# Nanobody variants against pyocin activator protein PrtN

The target was pyocin activator protein PrtN from Pseudomonadota.

Target sequence: MNTAMILVAQYGKAIIPVAAVAHDYFDLTAPKFIRKIQTGEIPLPLVRMEASQKAARGVHVSDLAAYIDRAREDAKRIVGEKTMKEWRRAALP

Starting nanobody, numbered sequentially along the chain: DVQLVESGGGLVQPGGSLRLSCAASGFIGGFSTLGWFRQAPGKEREFIGAIIVLFGFTFYAISEKGRFTISRDNSKNTLYLQMNSLRPEDTAVYYCAKASSFLRTEPEEFDYWGQGTLVTVSS

Modelled complex:
């Protein structure tokens, strides 16, 4: 089961509200999270949940999944010279 | 935000073991790093090791590998440091800390700190 499918199972939708992503992953308020995305500090696209400029914004599970998967690979690189074998076993769901 | 409170420090004989606890109040996001540091008298604050909350990966300063183990009890929001084969040079104030960012090891990268717990290793 890939990361995007796990996220859909966790949230029950393909586009996760921006406040939930900010809180659950980044320890940020929605305004601070949005600012970091707009500045490029957090490379996640924001999407509207409806076809309206006033529609609430969210993060598509495919984009969050890619971010999580890249973060995991970066972590493996830092840990890997010391414990790669054990790290891979411990990190698998 | 989050508050961190260390406990479990005290006086222990060389060769002994001690388990430190860090109780966290408040939410800890998935990309957070929870770490243990120590500061011996006259020394700079030294990184011991950390856990990446989202993945549960632990990593350690090379000098501490094999004697110290970091674990986390998700249900109690508590971080542990198990210290074995203690030596007098392990005498220090031990701190737990939280960074809201991923893979942090430098003290200036951590946003929240406990007040510390003293560990004294002496005969």
């Amino acid at each position: 089961m890939n990361t995007a499918m796990i996220l859909v199972a966790q949230y029950g939708k393909a586009i996760i509200p921006v406040a939930a992503v900010a809180h659950d992953y980044f320890d940020l308020t929605a305004p601070k999270f949005i600012r970091k995305i707009q500045t490029g500090e957090i490379p996640l696209p924001l999407v509207r949940m409806e076809a309206s400029q006033k529609a609430a914004r969210g993060v598509h599970v495919s984009d969050l999944a890619a971010y999580i998967d890249r973060a995991r690979e970066d972590a493996k690189r830092i840990v890997g010279e010391k414990t790669m074998k054990e790290w891979r076993r411990a990190a698998l769901p | 935000d989050v508050q961190l409170v260390e406990s479990g420090g005290g006086l222990v004989q060389p060769g002994g073991s001690l388990r430190l606890s860090c109780a966290a109040s408040g939410f800890i996001g998935g990309f957070s790093t929870l770490g243990w540091f120590r500061q011996a008298p006259g020394k700079e604050r030294e990184f011991i090791g950390a856990i990446i909350v989202l993945f549960g990966f632990t990593f350690y300063a090379i000098s501490e590998k094999g004697r110290f183990t970091i674990s986390r009890d998700n249900s109690k929001n508590t971080l542990y440091l198990q210290m074995n084969s203690l030596r007098p040079e392990d005498t220090a104030v031990y701190y737990c800390a939280k960074a809201s960012s991923f893979l942090r090891t430098e003290p200036e990268e951590f946003d929240y700190w406990g007040q510390g717990t003293l560990v004294t290793v002496s005969s």

All structures and binding outcomes came from computed models of the complex and were not measured.

## Round 1: F102M

When introduced into the starting nanobody, F102M was predicted to improve binding greatly. Phe102, in CDR3, had rested against the target's helical Ala71 and Ala75, whereas Met102 only grazed Ala71. The binder's Phe31 also traded its contact with target Ile68 for one with Ala71. Alanines leave a shallow surface on a helix, which may accommodate a flexible methionine more easily than a rigid ring. The variant became the parent, the design on which further replacements were made.

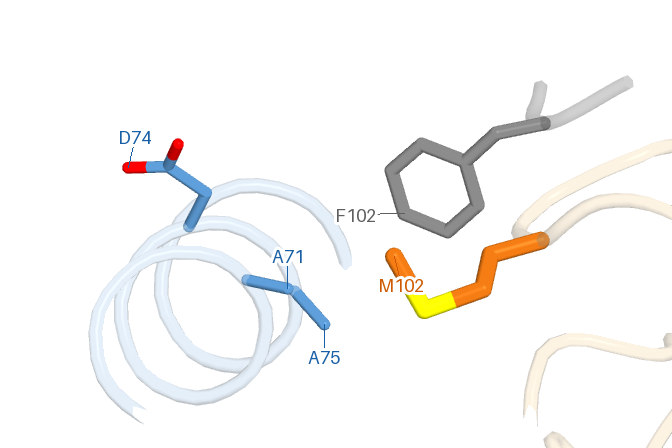
F102M beside target Ala71, Asp74 and Ala75, with the old side chain in gray, the new one in orange and target residues in blue. In every panel, a dashed line is a polar contact in that particular model; the text goes by what most predictions agree on, which may be fewer bonds.

## Round 2: F55Y

F55Y was modelled as neutral for binding, and the parent was kept. In CDR2, both Phe55 and Tyr55 lay against target Ile68, Ala71 and Arg72, with tyrosine adding hydrogen bonds to the backbone of Ile68 and Arg72. The binder also reached the target's terminal Leu92 and Pro93, while its Phe31 left target Ala71. The new bonds may only have repaid the cost of taking the hydroxyl out of water.

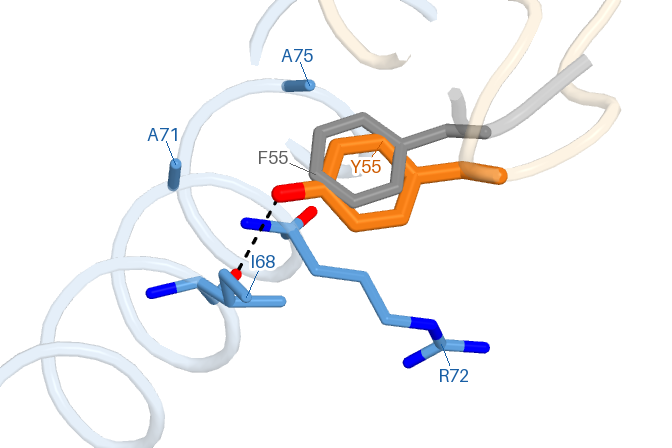
F55Y with target Ile68, Ala71, Arg72 and Ala75.

## Round 3: F31I

Compared with the parent, F31I was computed to be far worse. Phe31, in CDR1, had nestled among target Tyr25, Phe26, Tyr67 and Ala71, its backbone hydrogen-bonded to that of Tyr25. The variant could not be placed reliably on the target and was dropped. A shorter, branched side chain probably could not stand in for a flat ring in this aromatic cluster.

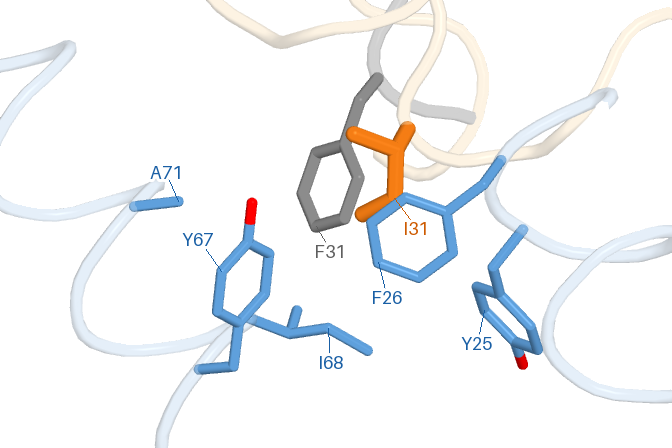
F31I among target Tyr25, Phe26, Tyr67, Ile68 and Ala71.

## Round 4: S32K

Owing to S32K, the complex was expected to weaken sharply. Ser32 in CDR1 had formed a hydrogen bond with target Asp27, whereas lysine leaned on that residue without forming a salt bridge. Backbone hydrogen bonds from binder Gly29 to target Asp27 and from binder Gly30 to target Tyr25 also disappeared. Despite its complementary charge, the long side chain may have crowded the loop, and serine stayed.

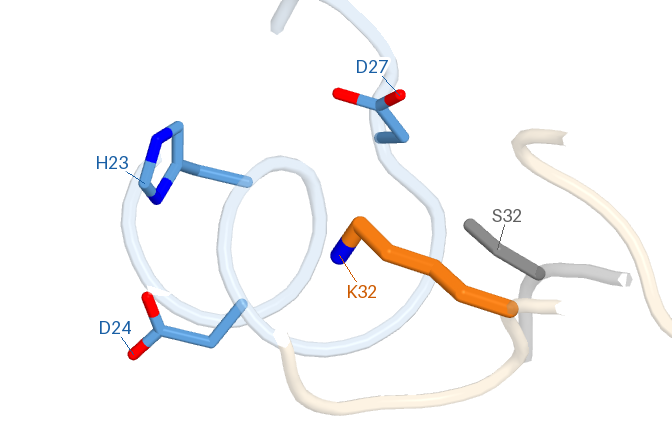
S32K near target His23, Asp24 and Asp27.

## Round 5: F31M

The F31M variant's affinity was estimated to be far below the parent's, so it was set aside. Met31 preserved the backbone bond to target Tyr25 and still touched Tyr25, Phe26 and Tyr67. It no longer reached Ala71, however, and the neighboring binder Gly30 lost its backbone bond to Tyr25. Hydrophobic character alone seemed insufficient without the shape of the phenyl ring.

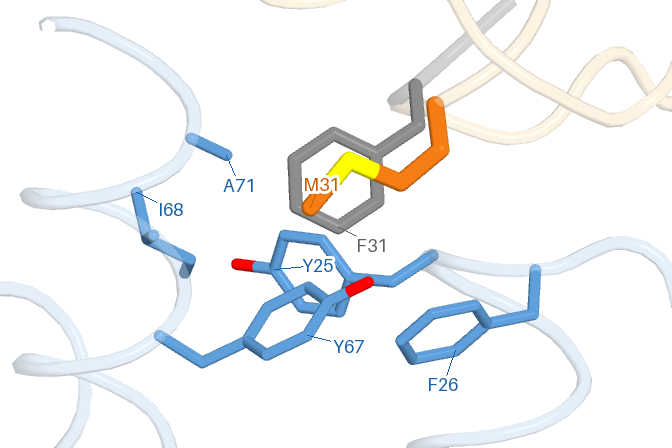
F31M with target Tyr25, Phe26, Tyr67 and Ala71.

## Round 6: F57I

The predicted verdict on F57I was improved binding. Phe57 in CDR2 had lain along target Arg72, Ala75 and Lys76, while isoleucine only brushed those residues and Val79. Lighter contact did not itself explain the gain, although a smaller side chain may have fitted more comfortably beside the helix's long, charged residues. Ile57 joined Met102 in the new parent.

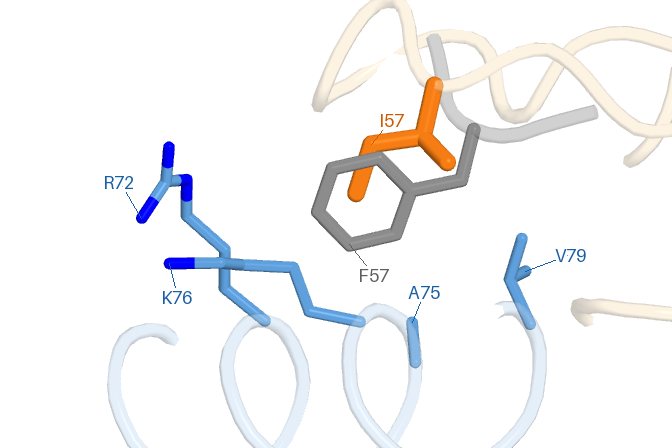
F57I alongside target Arg72, Ala75, Lys76 and Val79.

## Round 7: F31I

Introduced into the updated parent, F31I was again predicted to impair binding severely and was discarded. Phe31 had contacted target Ile68 as well as Tyr25, Phe26, Tyr67 and Ala71, but isoleucine yielded no dependable arrangement of the complex. The change in CDR2 had apparently not eased the need for this ring.

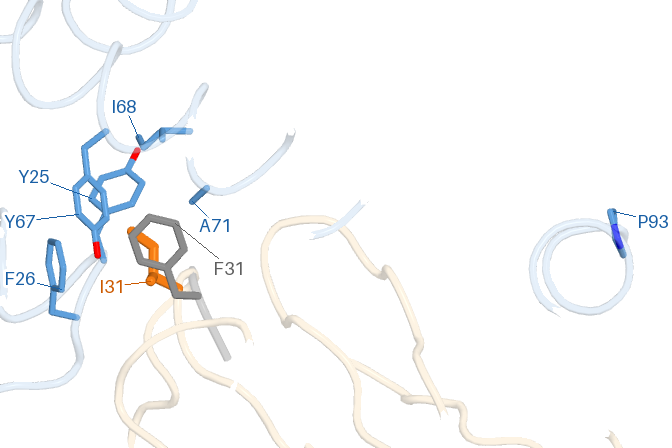
F31I with target Tyr25, Phe26, Tyr67, Ile68, Ala71 and Pro93.

## Round 8: F31W

F31W was highly unfavorable for modelled binding, and Phe31 remained. The nanobody's position became uncertain, so no contacts could be assigned to Trp31. Tryptophan is aromatic, but its double ring was perhaps too large for the space bounded by target Tyr25, Phe26 and Tyr67. Together with the isoleucine and methionine results, this suggested a site selective for both size and shape.

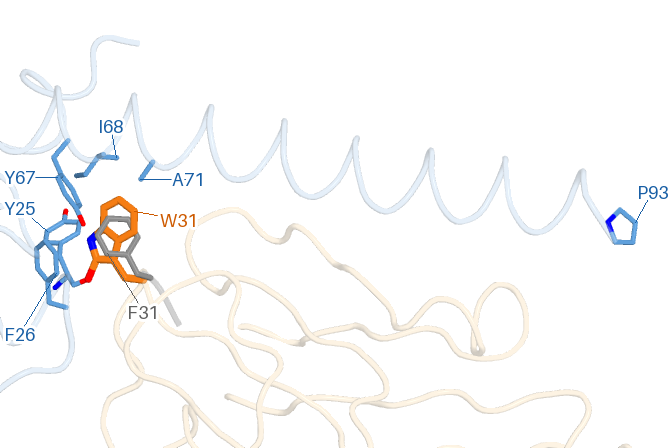
F31W among target Tyr25, Phe26, Tyr67, Ile68 and Ala71.

## Round 9: T105L

Against the parent, T105L came out far worse in the prediction and was not kept. Thr105 in CDR3 had touched target Trp87. Leucine retained that contact, adding a backbone hydrogen bond to Trp87 and packing against target Ile78, but the whole nanobody shifted. Its Arg45 met target Leu92 and its Pro107 met Trp87 and Ala90, while its Leu103 came away from Ala75 and Ile78. The added contacts probably could not make up for disturbing the original seat on the helix.

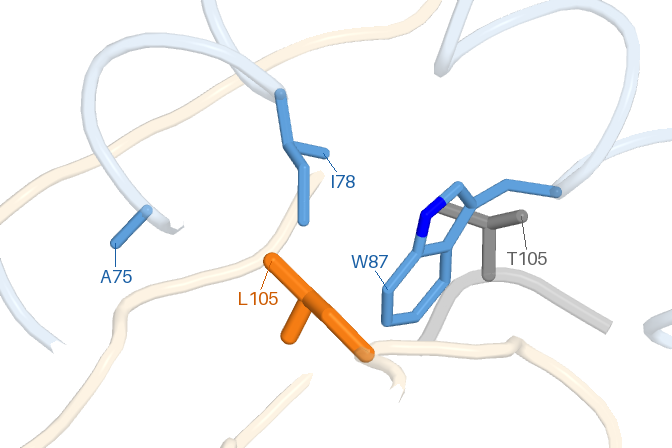
T105L near target Ala75, Ile78 and Trp87, with the old binder superimposed on the new pose.

## Round 10: G29A

With G29A, the complex was predicted to strengthen. Gly29 in CDR1 had offered a backbone hydrogen bond to target Asp27, whereas alanine sat against both Tyr25 and Asp27. The binder's Ser32 lost its bond to Asp27, and its Asp111 came near that like charge. The methyl group may have outweighed these costs by filling a small gap or stiffening the loop. Ala29 was carried forward with Ile57 and Met102.

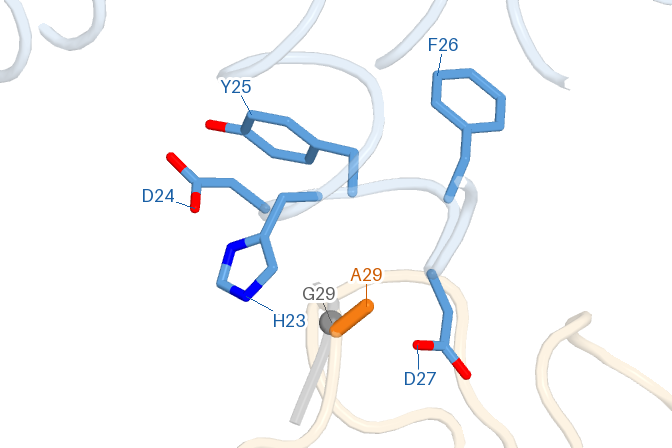
G29A beside target His23, Asp24, Tyr25, Phe26 and Asp27.

## Round 11: L54D

The estimated affinity of the L54D variant was lower than the parent's. Leu54 in CDR2 had pressed against target Tyr25, which aspartate scarcely reached, and the binder's Phe31 lost touch with target Ala71. A short, charged side chain was likely a poor partner for the tyrosine ring, and leucine was retained.

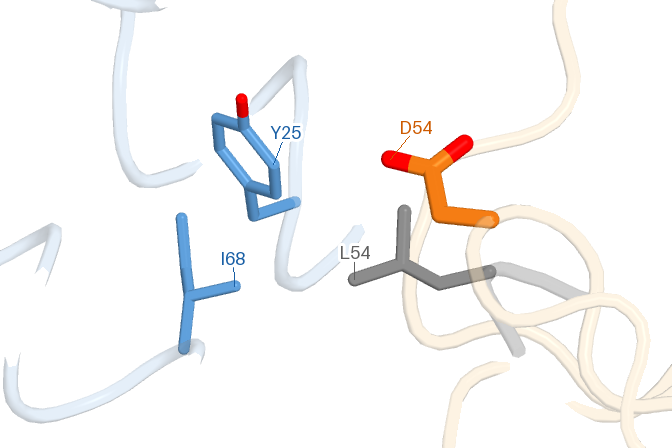
L54D with target Tyr25 and Ile68.

## Round 12: M102F

For the reversion M102F, the computed verdict was much worse binding, so Met102 stayed. Both side chains contacted target Ala71 and Ala75, and the reversion even removed the close approach of binder Asp111 to target Asp27. The contacts therefore did not explain the loss, but it agreed with the preference for methionine in round 1.

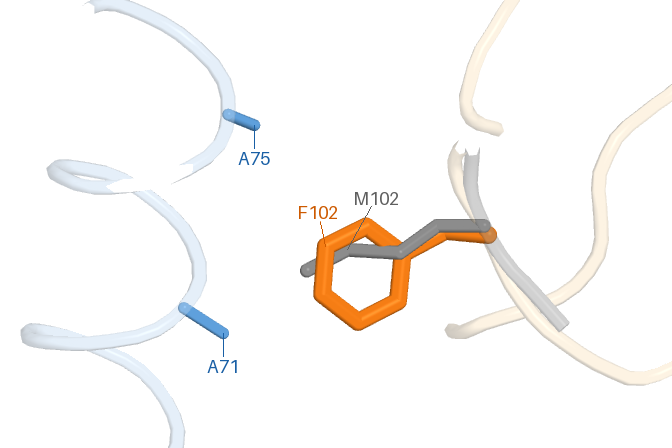
M102F next to target Ala71 and Ala75.

## Round 13: S101E

When placed in CDR3, S101E had essentially no predicted effect on binding, and the parent stood. Ser101 had made no consistent contact with the target. Glutamate came near the like charge of target Glu41, but may have had enough room and surrounding water to soften the repulsion.

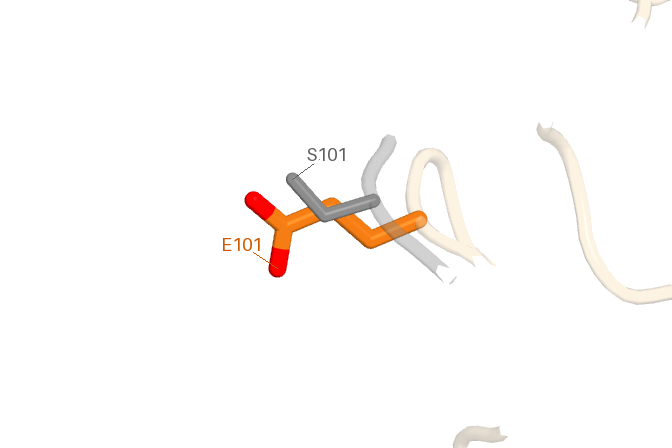
S101E, with no target residue close enough to be drawn.

## Round 14: A29Y

A29Y was computed to be strongly unfavorable for binding and was rejected. Where Ala29 had fitted against target Tyr25 and Asp27, tyrosine made only glancing contact with His23, Asp24 and Tyr25. The binder's Phe27 also lost its hold on target His23 and Asp24. A space suited to a methyl group apparently could not take a ring without displacing this part of CDR1.

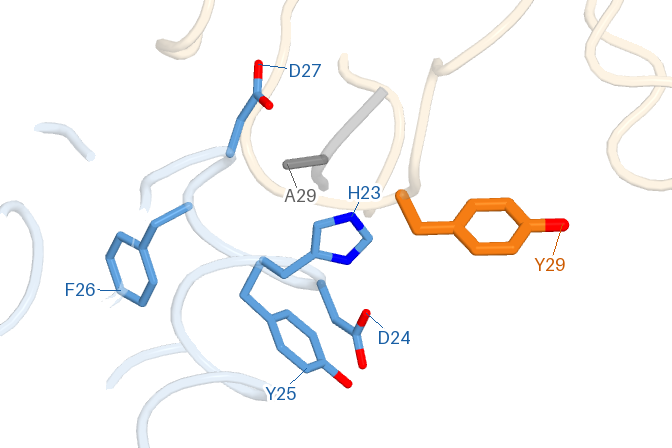
A29Y beside target His23, Asp24, Tyr25 and Asp27.

## Round 15: L54Y

Set against the parent, L54Y was about equivalent in the models and was not adopted. Tyr54 kept leucine's contact with target Tyr25 and extended to Ile68, while the binder's Phe31 gave up Ile68 and Ala71. The larger residue seemed to redistribute the hydrophobic packing with no net benefit.

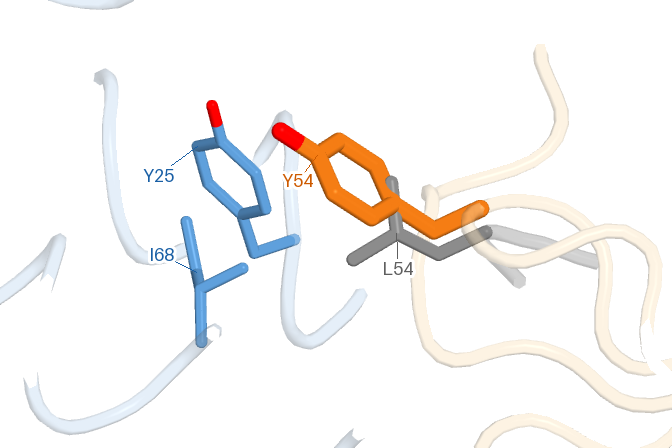
L54Y with target Tyr25 and Ile68.

## Round 16: F31I

With F31I in the Ala29 parent, the complex was expected to weaken greatly. Phe31 had again occupied the site formed by target Tyr25, Phe26, Tyr67, Ile68 and Ala71, and isoleucine again left the binding mode unresolved. The need for phenylalanine thus appeared to hold across different parents, and it was kept.

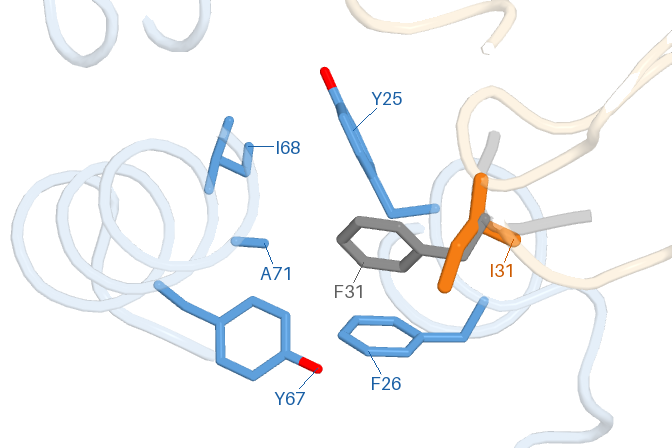
F31I among target Tyr25, Phe26, Tyr67, Ile68 and Ala71.

## What the predictions favored

The highest-ranked design carried G29A, F57I and F102M. Its interface was modelled with confidence, and its predicted binding was far better than that of the starting nanobody.

Final sequence: DVQLVESGGGLVQPGGSLRLSCAASGFIAGFSTLGWFRQAPGKEREFIGAIIVLFGITFYAISEKGRFTISRDNSKNTLYLQMNSLRPEDTAVYYCAKASSMLRTEPEEFDYWGQGTLVTVSS

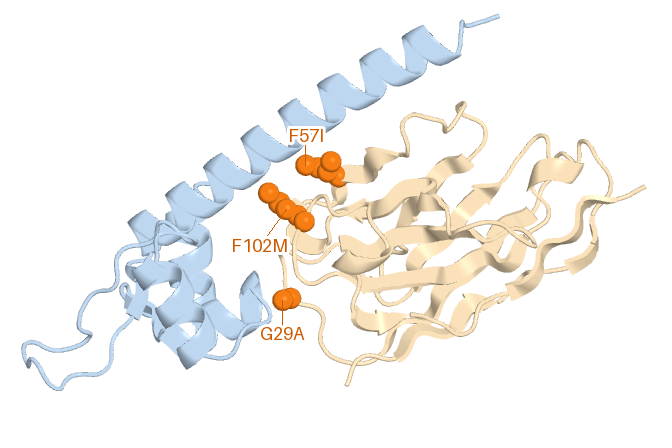
The whole final complex, with the target in pale blue, the binder in pale orange and side chains that differ from the start as orange spheres.

The predictions favored a binder anchored by phenylalanine at position 31, set among target Tyr25, Phe26, Tyr67, Ile68 and Ala71 and supported by CDR1 backbone bonds to Asp24 and Tyr25. Nearby, they preferred small residues, alanine at 29 and serine at 32, and either leucine or tyrosine at 54. In the final model, the binder's Lys98 and Ser100 gave target Asp27 a salt bridge and a hydrogen bond, although neither was varied.

Along the target's helix from Ile68 to Val79, the models favored a hydrophobic binder surface, with isoleucine at 57 and methionine at 102 preferred over phenylalanine. Position 55 accepted phenylalanine or tyrosine, and the binder's unvaried Phe59 and Leu103 completed the surface. The changes predicted to be worth avoiding were replacing Phe31, adding large side chains at 29 or 32, placing aspartate at 54, and introducing a leucine at 105 that shifted the nanobody on its target.